An arginine stands among the helices near the end of the target, a DUF1284 domain-containing protein from a Nitrospirota bacterium. Around it lie leucines, isoleucines and aromatic rings, interspersed with lysines and a glutamate. The binder is a nanobody of 122 residues.

Target sequence: MIKLRGHHLVCLHFFSGESFSEEFISNLRDIKKRANEGETINTGYQADDICKMCVYLKNKKCLYSENADIEIMNMDKTAMALLELKQNTNLKWQKISARLPSMFKDWYIKYCVECDWLNICRKNKEFLKLIAAF

Starting nanobody: QVQLQESGGGSVQAGGSLTLSCAASGYIDPKAIMGWFRQAPGKENEGVAAIWRDIDVTTYADSVKGRFTISRDNAKDTVYLRMNSLKPEDTAIYYCASIEVDRRLQRLVYYWGQGTQVTVSS

Every structure and every change in binding described here comes from computation, and none has been measured. Residues are numbered sequentially along each chain, not by an antibody scheme.

At the start, the binder's CDR2 loop meets the target's Arg122, Leu128 and Ile131. CDR3 lies against the target's Lys105, Tyr108, Ile109, Val113, Glu114 and Phe134, and CDR1 also reaches Val113. Each mutant is made from the best design so far and compared with it. Mutations always refer to the binder.

## Position 110

What happens when tyrosine 110, in CDR3, changes to aspartate? The mutant comes out behind in the prediction and is dropped. The tyrosine only grazes the target's Phe134, and the aspartate makes no lasting contact, although the binder's Gln106 now rests on the target's Ile109. A small charged group may be a poor substitute for a ring beside this nonpolar residue.

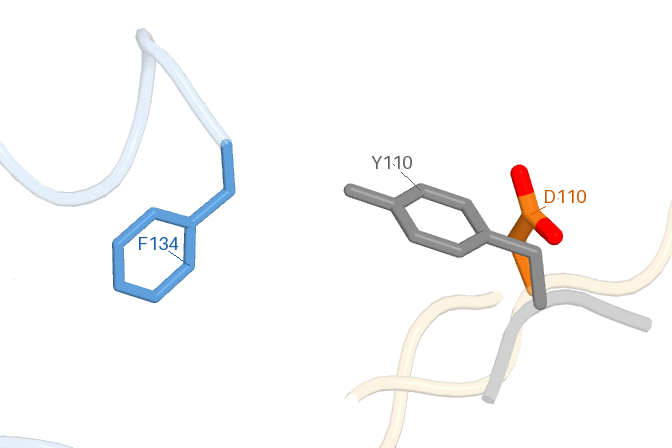
Tyrosine 110 to aspartate near the target's Phe134, with the old side chain gray, the new one orange and target residues blue. Throughout, dashed lines are the polar contacts of just the one model drawn; the text goes by what most predictions agree on, which may be fewer bonds.

## Positions 31, 33 and 52

How does the binder fare with lysine 31 to phenylalanine and isoleucine 33 to methionine in CDR1, plus tryptophan 52 to glutamine in CDR2? The predicted loss is large, and the mutant is discarded. Originally Lys31 lies against the target's Val113 and hydrogen-bonds to its backbone, Ile33 brushes the target's Tyr108 and Ile131, and Trp52 packs against Arg122 and Ile131. The mutant cannot be placed reliably on the target, and no single mutation can be blamed.

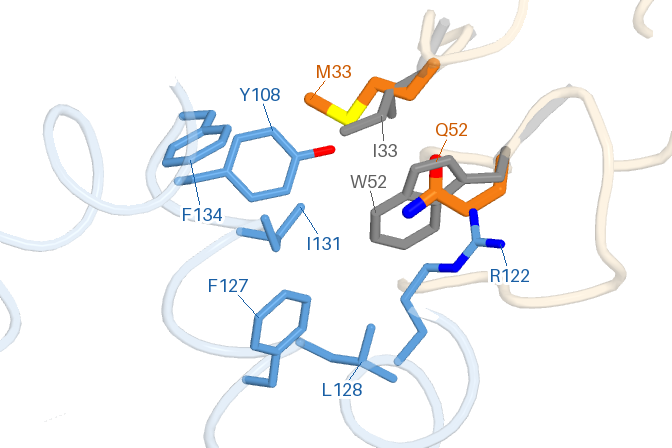
Tryptophan 52 to glutamine and isoleucine 33 to methionine, laid onto the earlier pose near the target's Tyr108, Arg122, Phe127, Leu128, Ile131 and Phe134.

## Position 101

What about valine 101 to isoleucine, in CDR3? This mutation is predicted to impair binding, so valine stays. Both side chains nestle against the target's Tyr108, Ile109 and Val113, but in the mutant the binder's Lys31 stops packing against Val113. The extra carbon finds no new partner and may disturb an already snug fit.

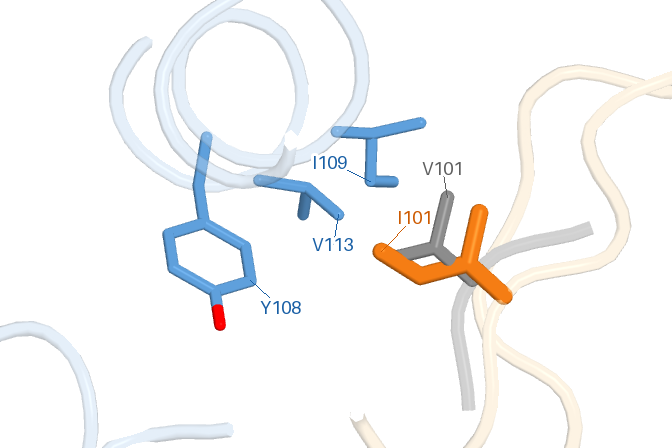
Valine 101 to isoleucine against the target's Tyr108, Ile109 and Val113.

## Position 107

What does changing arginine 107 to glutamate do in CDR3? The prediction is essentially unchanged, and arginine is retained. Either residue only skims the target's Ile109, which probably explains why reversing the charge matters so little.

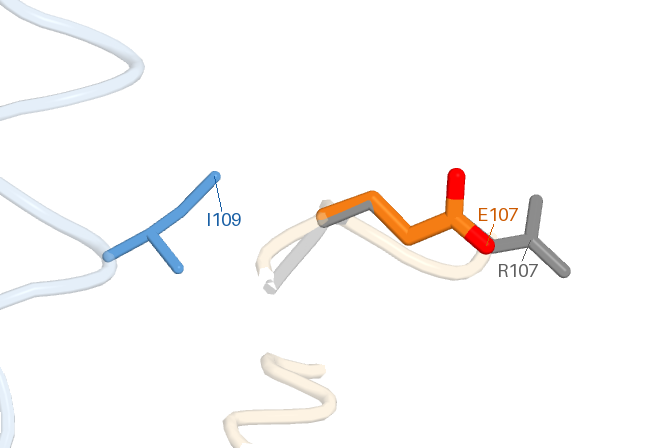
Arginine 107 to glutamate beside the target's Ile109.

## Positions 34, 58 and 103

What follows from methionine 34 to leucine in CDR1, threonine 58 to serine in CDR2 and arginine 103 to lysine in CDR3? Together they bring a predicted gain and become part of the best design so far. Position 34 stays out of contact, and position 58 still just brushes the target's Leu128. Arg103 packs and forms a salt bridge with the target's Glu114, whereas the lysine only lightly touches Ile109, Val113 and Glu114.

Elsewhere, the binder's Lys31 gains packing with the target's Leu118, and its Thr59 with Ala132. That may offset the lost bridge, but the credit cannot be divided among the mutations.

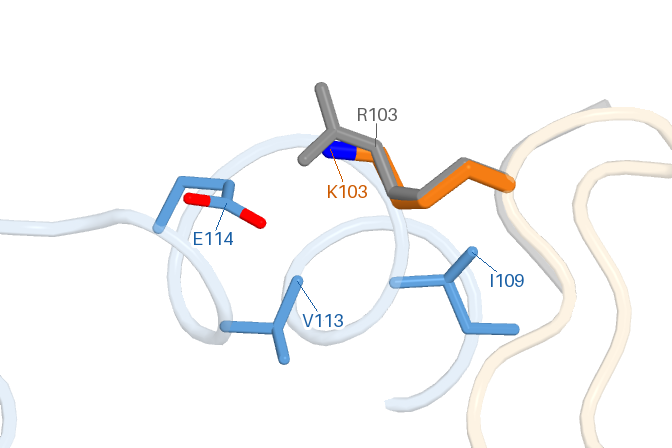
Arginine 103 to lysine near the target's Ile109, Val113 and Glu114.

## Glutamine at 54

How does aspartate 54 to glutamine, in CDR2, compare? It falls behind in the prediction and is not kept. The aspartate's salt bridge with the target's Arg122 becomes a hydrogen bond from a neutral amide. The binder's Lys31 also trades its packing on the target's Leu118 for a salt bridge with Glu114. The arginine appears to prefer a negatively charged partner.

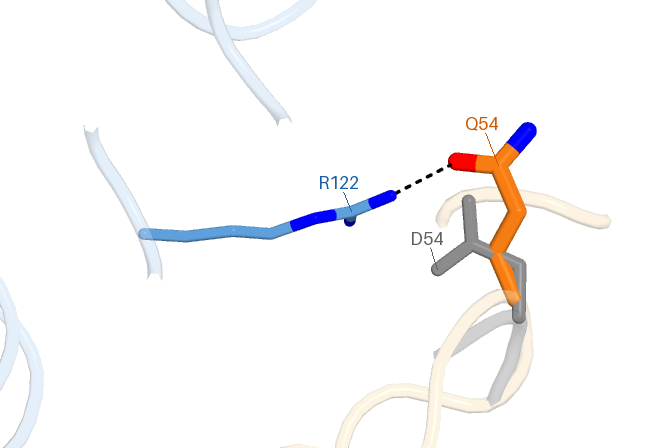
Aspartate 54 to glutamine facing the target's Arg122.

## Positions 33, 108 and 110

What if isoleucine 33 goes to threonine, leucine 108 to phenylalanine and tyrosine 110 to valine? The combination is predicted to impair binding severely and is set aside. Beforehand, all three residues pack against the target's Phe134, with Ile33 also reaching Ile131 and Leu108 reaching Lys105 and Ile109. No dependable binding position emerges for the mutant. Reshaping so much of one nonpolar patch at once may be the cause.

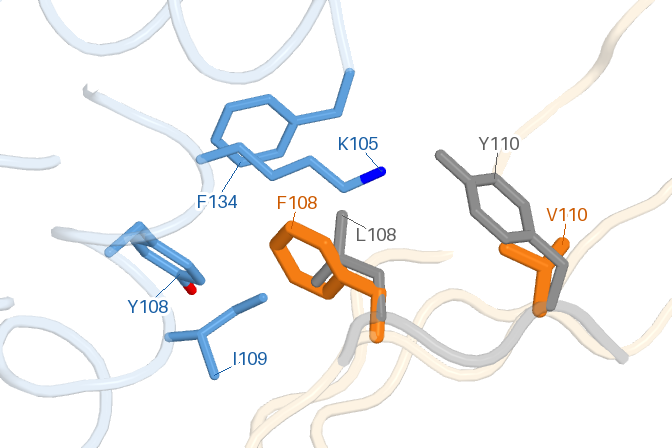
Leucine 108 to phenylalanine and tyrosine 110 to valine near the target's Lys105, Tyr108, Ile109 and Phe134.

## Position 57

What is the effect of valine 57 to tryptophan, in CDR2? The result is a large predicted loss, and valine remains. Both residues lean on the target's Leu128, so the contacts do not explain the drop. The bulky ring may simply be hard to accommodate.

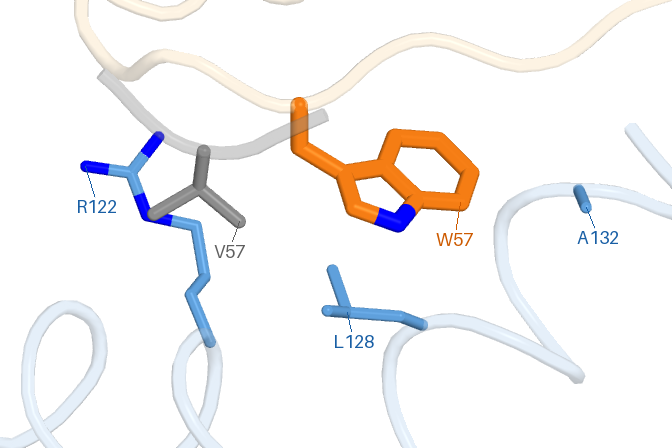
Valine 57 to tryptophan near the target's Arg122, Leu128 and Ala132.

## Position 56

And aspartate 56 to proline, in the same loop? This mutant comes out ahead in the prediction and is carried forward. Neither residue holds a contact with the target, but their neighbours gain some. The binder's Trp52 now hydrogen-bonds to the backbone of the target's Arg122 and packs against Phe127, while Val57 reaches the target's Lys123. Proline restricts backbone motion, so it plausibly holds CDR2 in a shape that suits this surface.

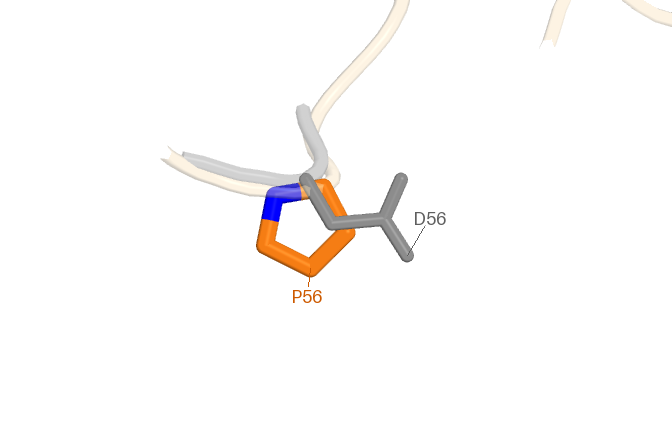
Aspartate 56 to proline, with no target residue close enough to be drawn.

## Serine at 54

How does aspartate 54 to serine turn out? It gives a predicted loss, so aspartate stays. Serine scarcely reaches the target's Arg122, the salt bridge disappears, and the binder's Trp52 loses its hydrogen bond to that arginine's backbone. New contacts from the binder's Lys31 and Thr59 apparently do not compensate. Both neutral replacements at 54 fall short, which suggests that the charge matters.

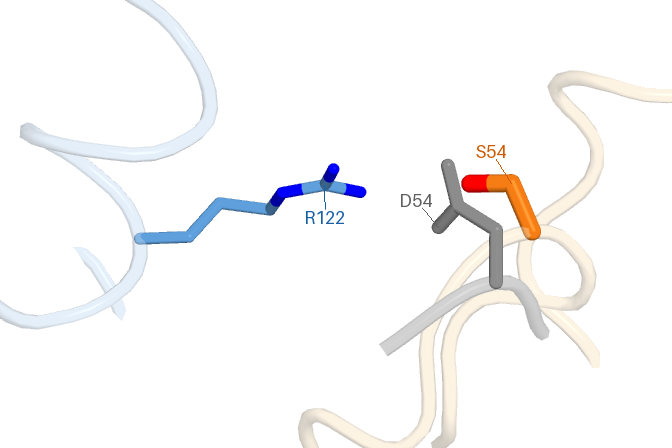
Aspartate 54 to serine beside the target's Arg122.

## Phenylalanine at 108

What does leucine 108 to phenylalanine do alone? The prediction puts it behind, and it is dropped. The ring keeps the leucine's contacts with the target's Lys105, Ile109 and Phe134 and adds the target's Tyr108. However, the binder's Ile33 leaves the target's Ile131, Lys31 leaves Leu118, and Trp52 swaps packing on the target's Tyr108 for a hydrogen bond. The local gain seems to cost packing elsewhere.

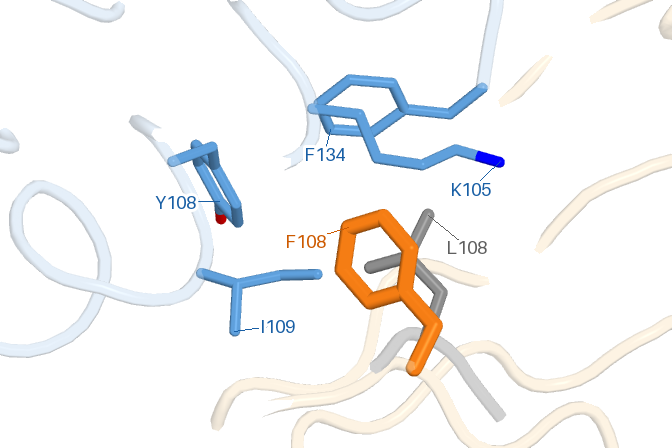
Leucine 108 to phenylalanine among the target's Lys105, Tyr108, Ile109 and Phe134.

## Position 52

What comes of changing tryptophan 52 to isoleucine? The mutant lands far behind in the prediction and is discarded. The tryptophan spans the target's Tyr108, Arg122, Phe127 and Ile131 and hydrogen-bonds to the backbone of Arg122. Isoleucine packs only against Leu128, and other contacts rearrange around it. Hydrophobicity alone seems insufficient here, since isoleucine lacks both the broad ring and its hydrogen-bond donor.

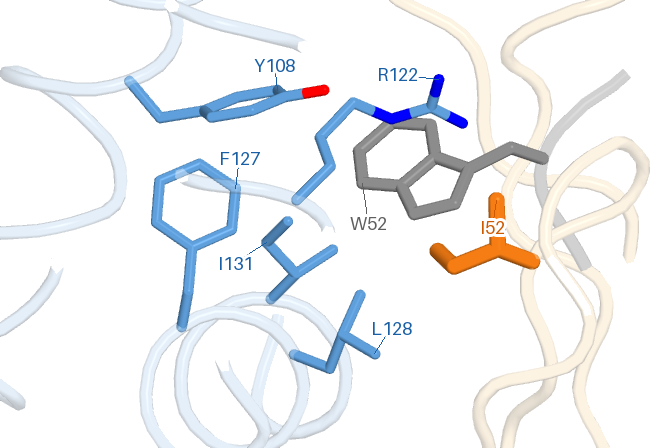
Tryptophan 52 to isoleucine among the target's Tyr108, Arg122, Phe127, Leu128 and Ile131.

## Position 106

How does glutamine 106 to arginine, in CDR3, perform? It is predicted to improve binding and joins the best design so far. The glutamine packs against the target's Ile109, while the arginine hardly touches it, and the whole binder shifts. The binder's Ile33 leaves the target's Phe134 and gains Leu128. Lys31 leaves the target's Val113 and Leu118 to lie against Arg122, despite their like charges. The arginine's own contacts do not explain the gain, which may come from the new seating.

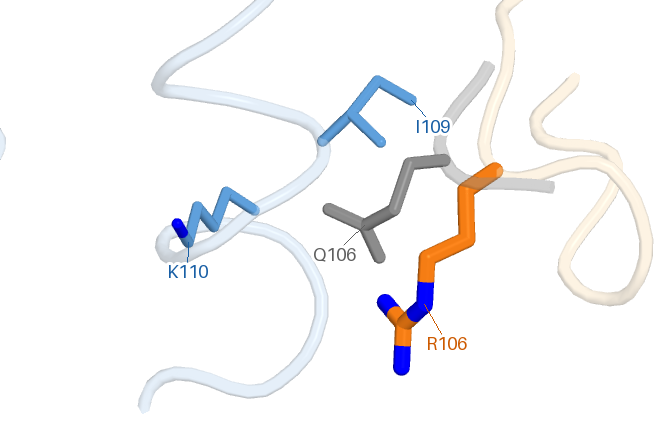
Glutamine 106 to arginine near the target's Ile109 and Lys110.

## Positions 52, 58 and 108

What happens with tryptophan 52 to isoleucine, serine 58 to glycine and leucine 108 to tyrosine? A large predicted loss follows, and none is kept. Before the mutations, Trp52 engages the target's Arg122, Phe127, Leu128 and Ile131, Ser58 skims Lys125 and Leu128, and Leu108 packs against the target's Lys105, Tyr108, Ile109 and Ile131. The mutant's placement is too uncertain to read contacts from. Losing the tryptophan is a likely contributor, given its earlier effect alone.

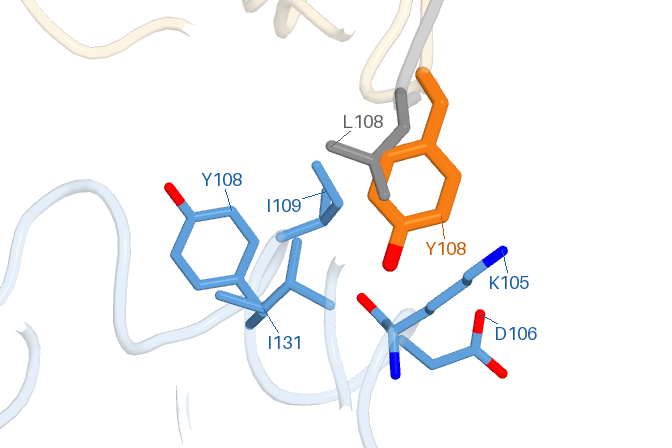
Leucine 108 to tyrosine, laid onto the earlier pose near the target's Lys105, Asp106, Tyr108, Ile109 and Ile131.

## Positions 34, 58 and 106

What about leucine 34 to methionine, serine 58 to threonine and arginine 106 to glutamine, all starting residues? This mutant is predicted to impair binding greatly and is set aside. Position 34 still makes no contact, position 58 loses its faint touch on the target's Lys125 and Leu128, and Gln106 settles back on the target's Ile109. The binder shifts again, with its Lys31 leaving Arg122 and its Ile33 leaving Leu128. This fits a benefit from Arg106, though the other two mutations may contribute.

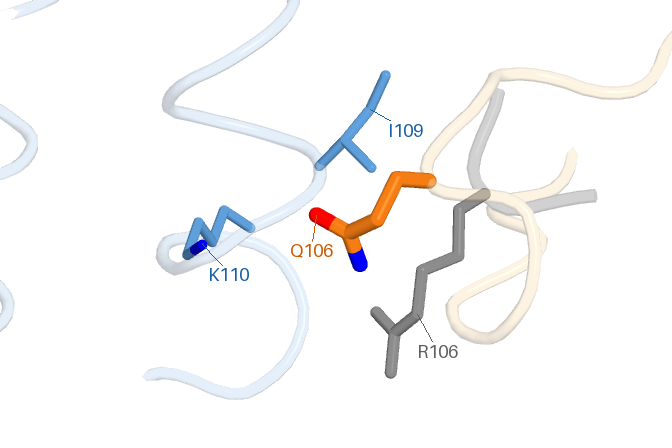
Arginine 106 to glutamine near the target's Ile109 and Lys110.

## Tyrosine at 108

What does leucine 108 to tyrosine do by itself? The prediction stays about level, and leucine is retained. The new ring still packs against the target's Lys105, Tyr108 and Ile109, and adds a hydrogen bond to the backbone of Lys105. It gives up the target's Ile131, while the binder's Val101 loses the target's Tyr108. These changes appear to cancel.

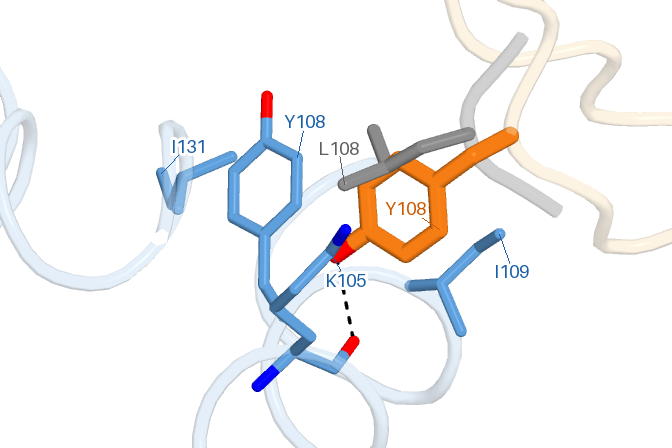
Leucine 108 to tyrosine among the target's Lys105, Tyr108, Ile109 and Ile131.

## What this target wants

The best design overall carries methionine 34 to leucine, aspartate 56 to proline, threonine 58 to serine, arginine 103 to lysine and glutamine 106 to arginine. It comes out far ahead of the start in the prediction, with a confidently modelled interface.

Final nanobody: QVQLQESGGGSVQAGGSLTLSCAASGYIDPKAILGWFRQAPGKENEGVAAIWRDIPVSTYADSVKGRFTISRDNAKDTVYLRMNSLKPEDTAIYYCASIEVDKRLRRLVYYWGQGTQVTVSS

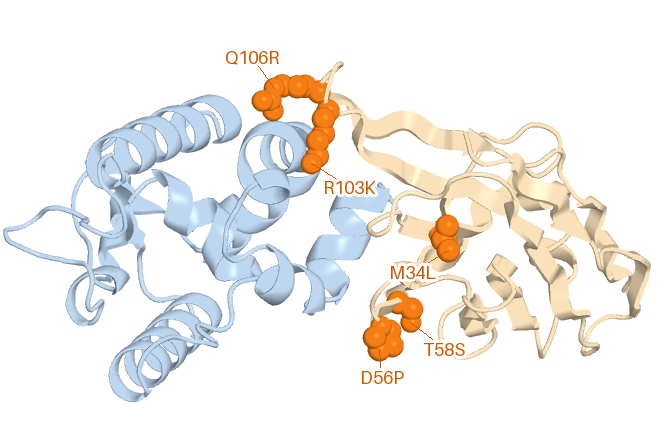
The whole final complex, with the target pale blue, the binder pale orange and side chains that differ from the start as orange spheres.

The predictions favor a CDR2 built around the target's Arg122, with tryptophan at 52 to cover it and its nonpolar neighbours, and aspartate at 54 to pair with its charge. In CDR3 they favor compact hydrophobic side chains, Val101 and Leu108, against the target's Tyr108 and Ile109. Tyrosine at 108 is tolerated but brings no predicted gain.

In the final model, the binder's Ile33, Ala50 and Thr59 gather around the target's Leu128. Its Lys103 forms a salt bridge with the target's Glu114, its framework Asp62 forms one with Lys129, and its Tyr110 hydrogen-bonds to Lys105. Proline at 56 and arginine at 106 are also favored, apparently by shaping a loop or reseating the binder.

The predictions argue against replacing Trp52, neutralizing Asp54, enlarging Val57 or Val101, and placing phenylalanine at 108 or aspartate at 110. They favor judging each mutation by the whole interface, because a side chain that gains a contact can cost its neighbours theirs.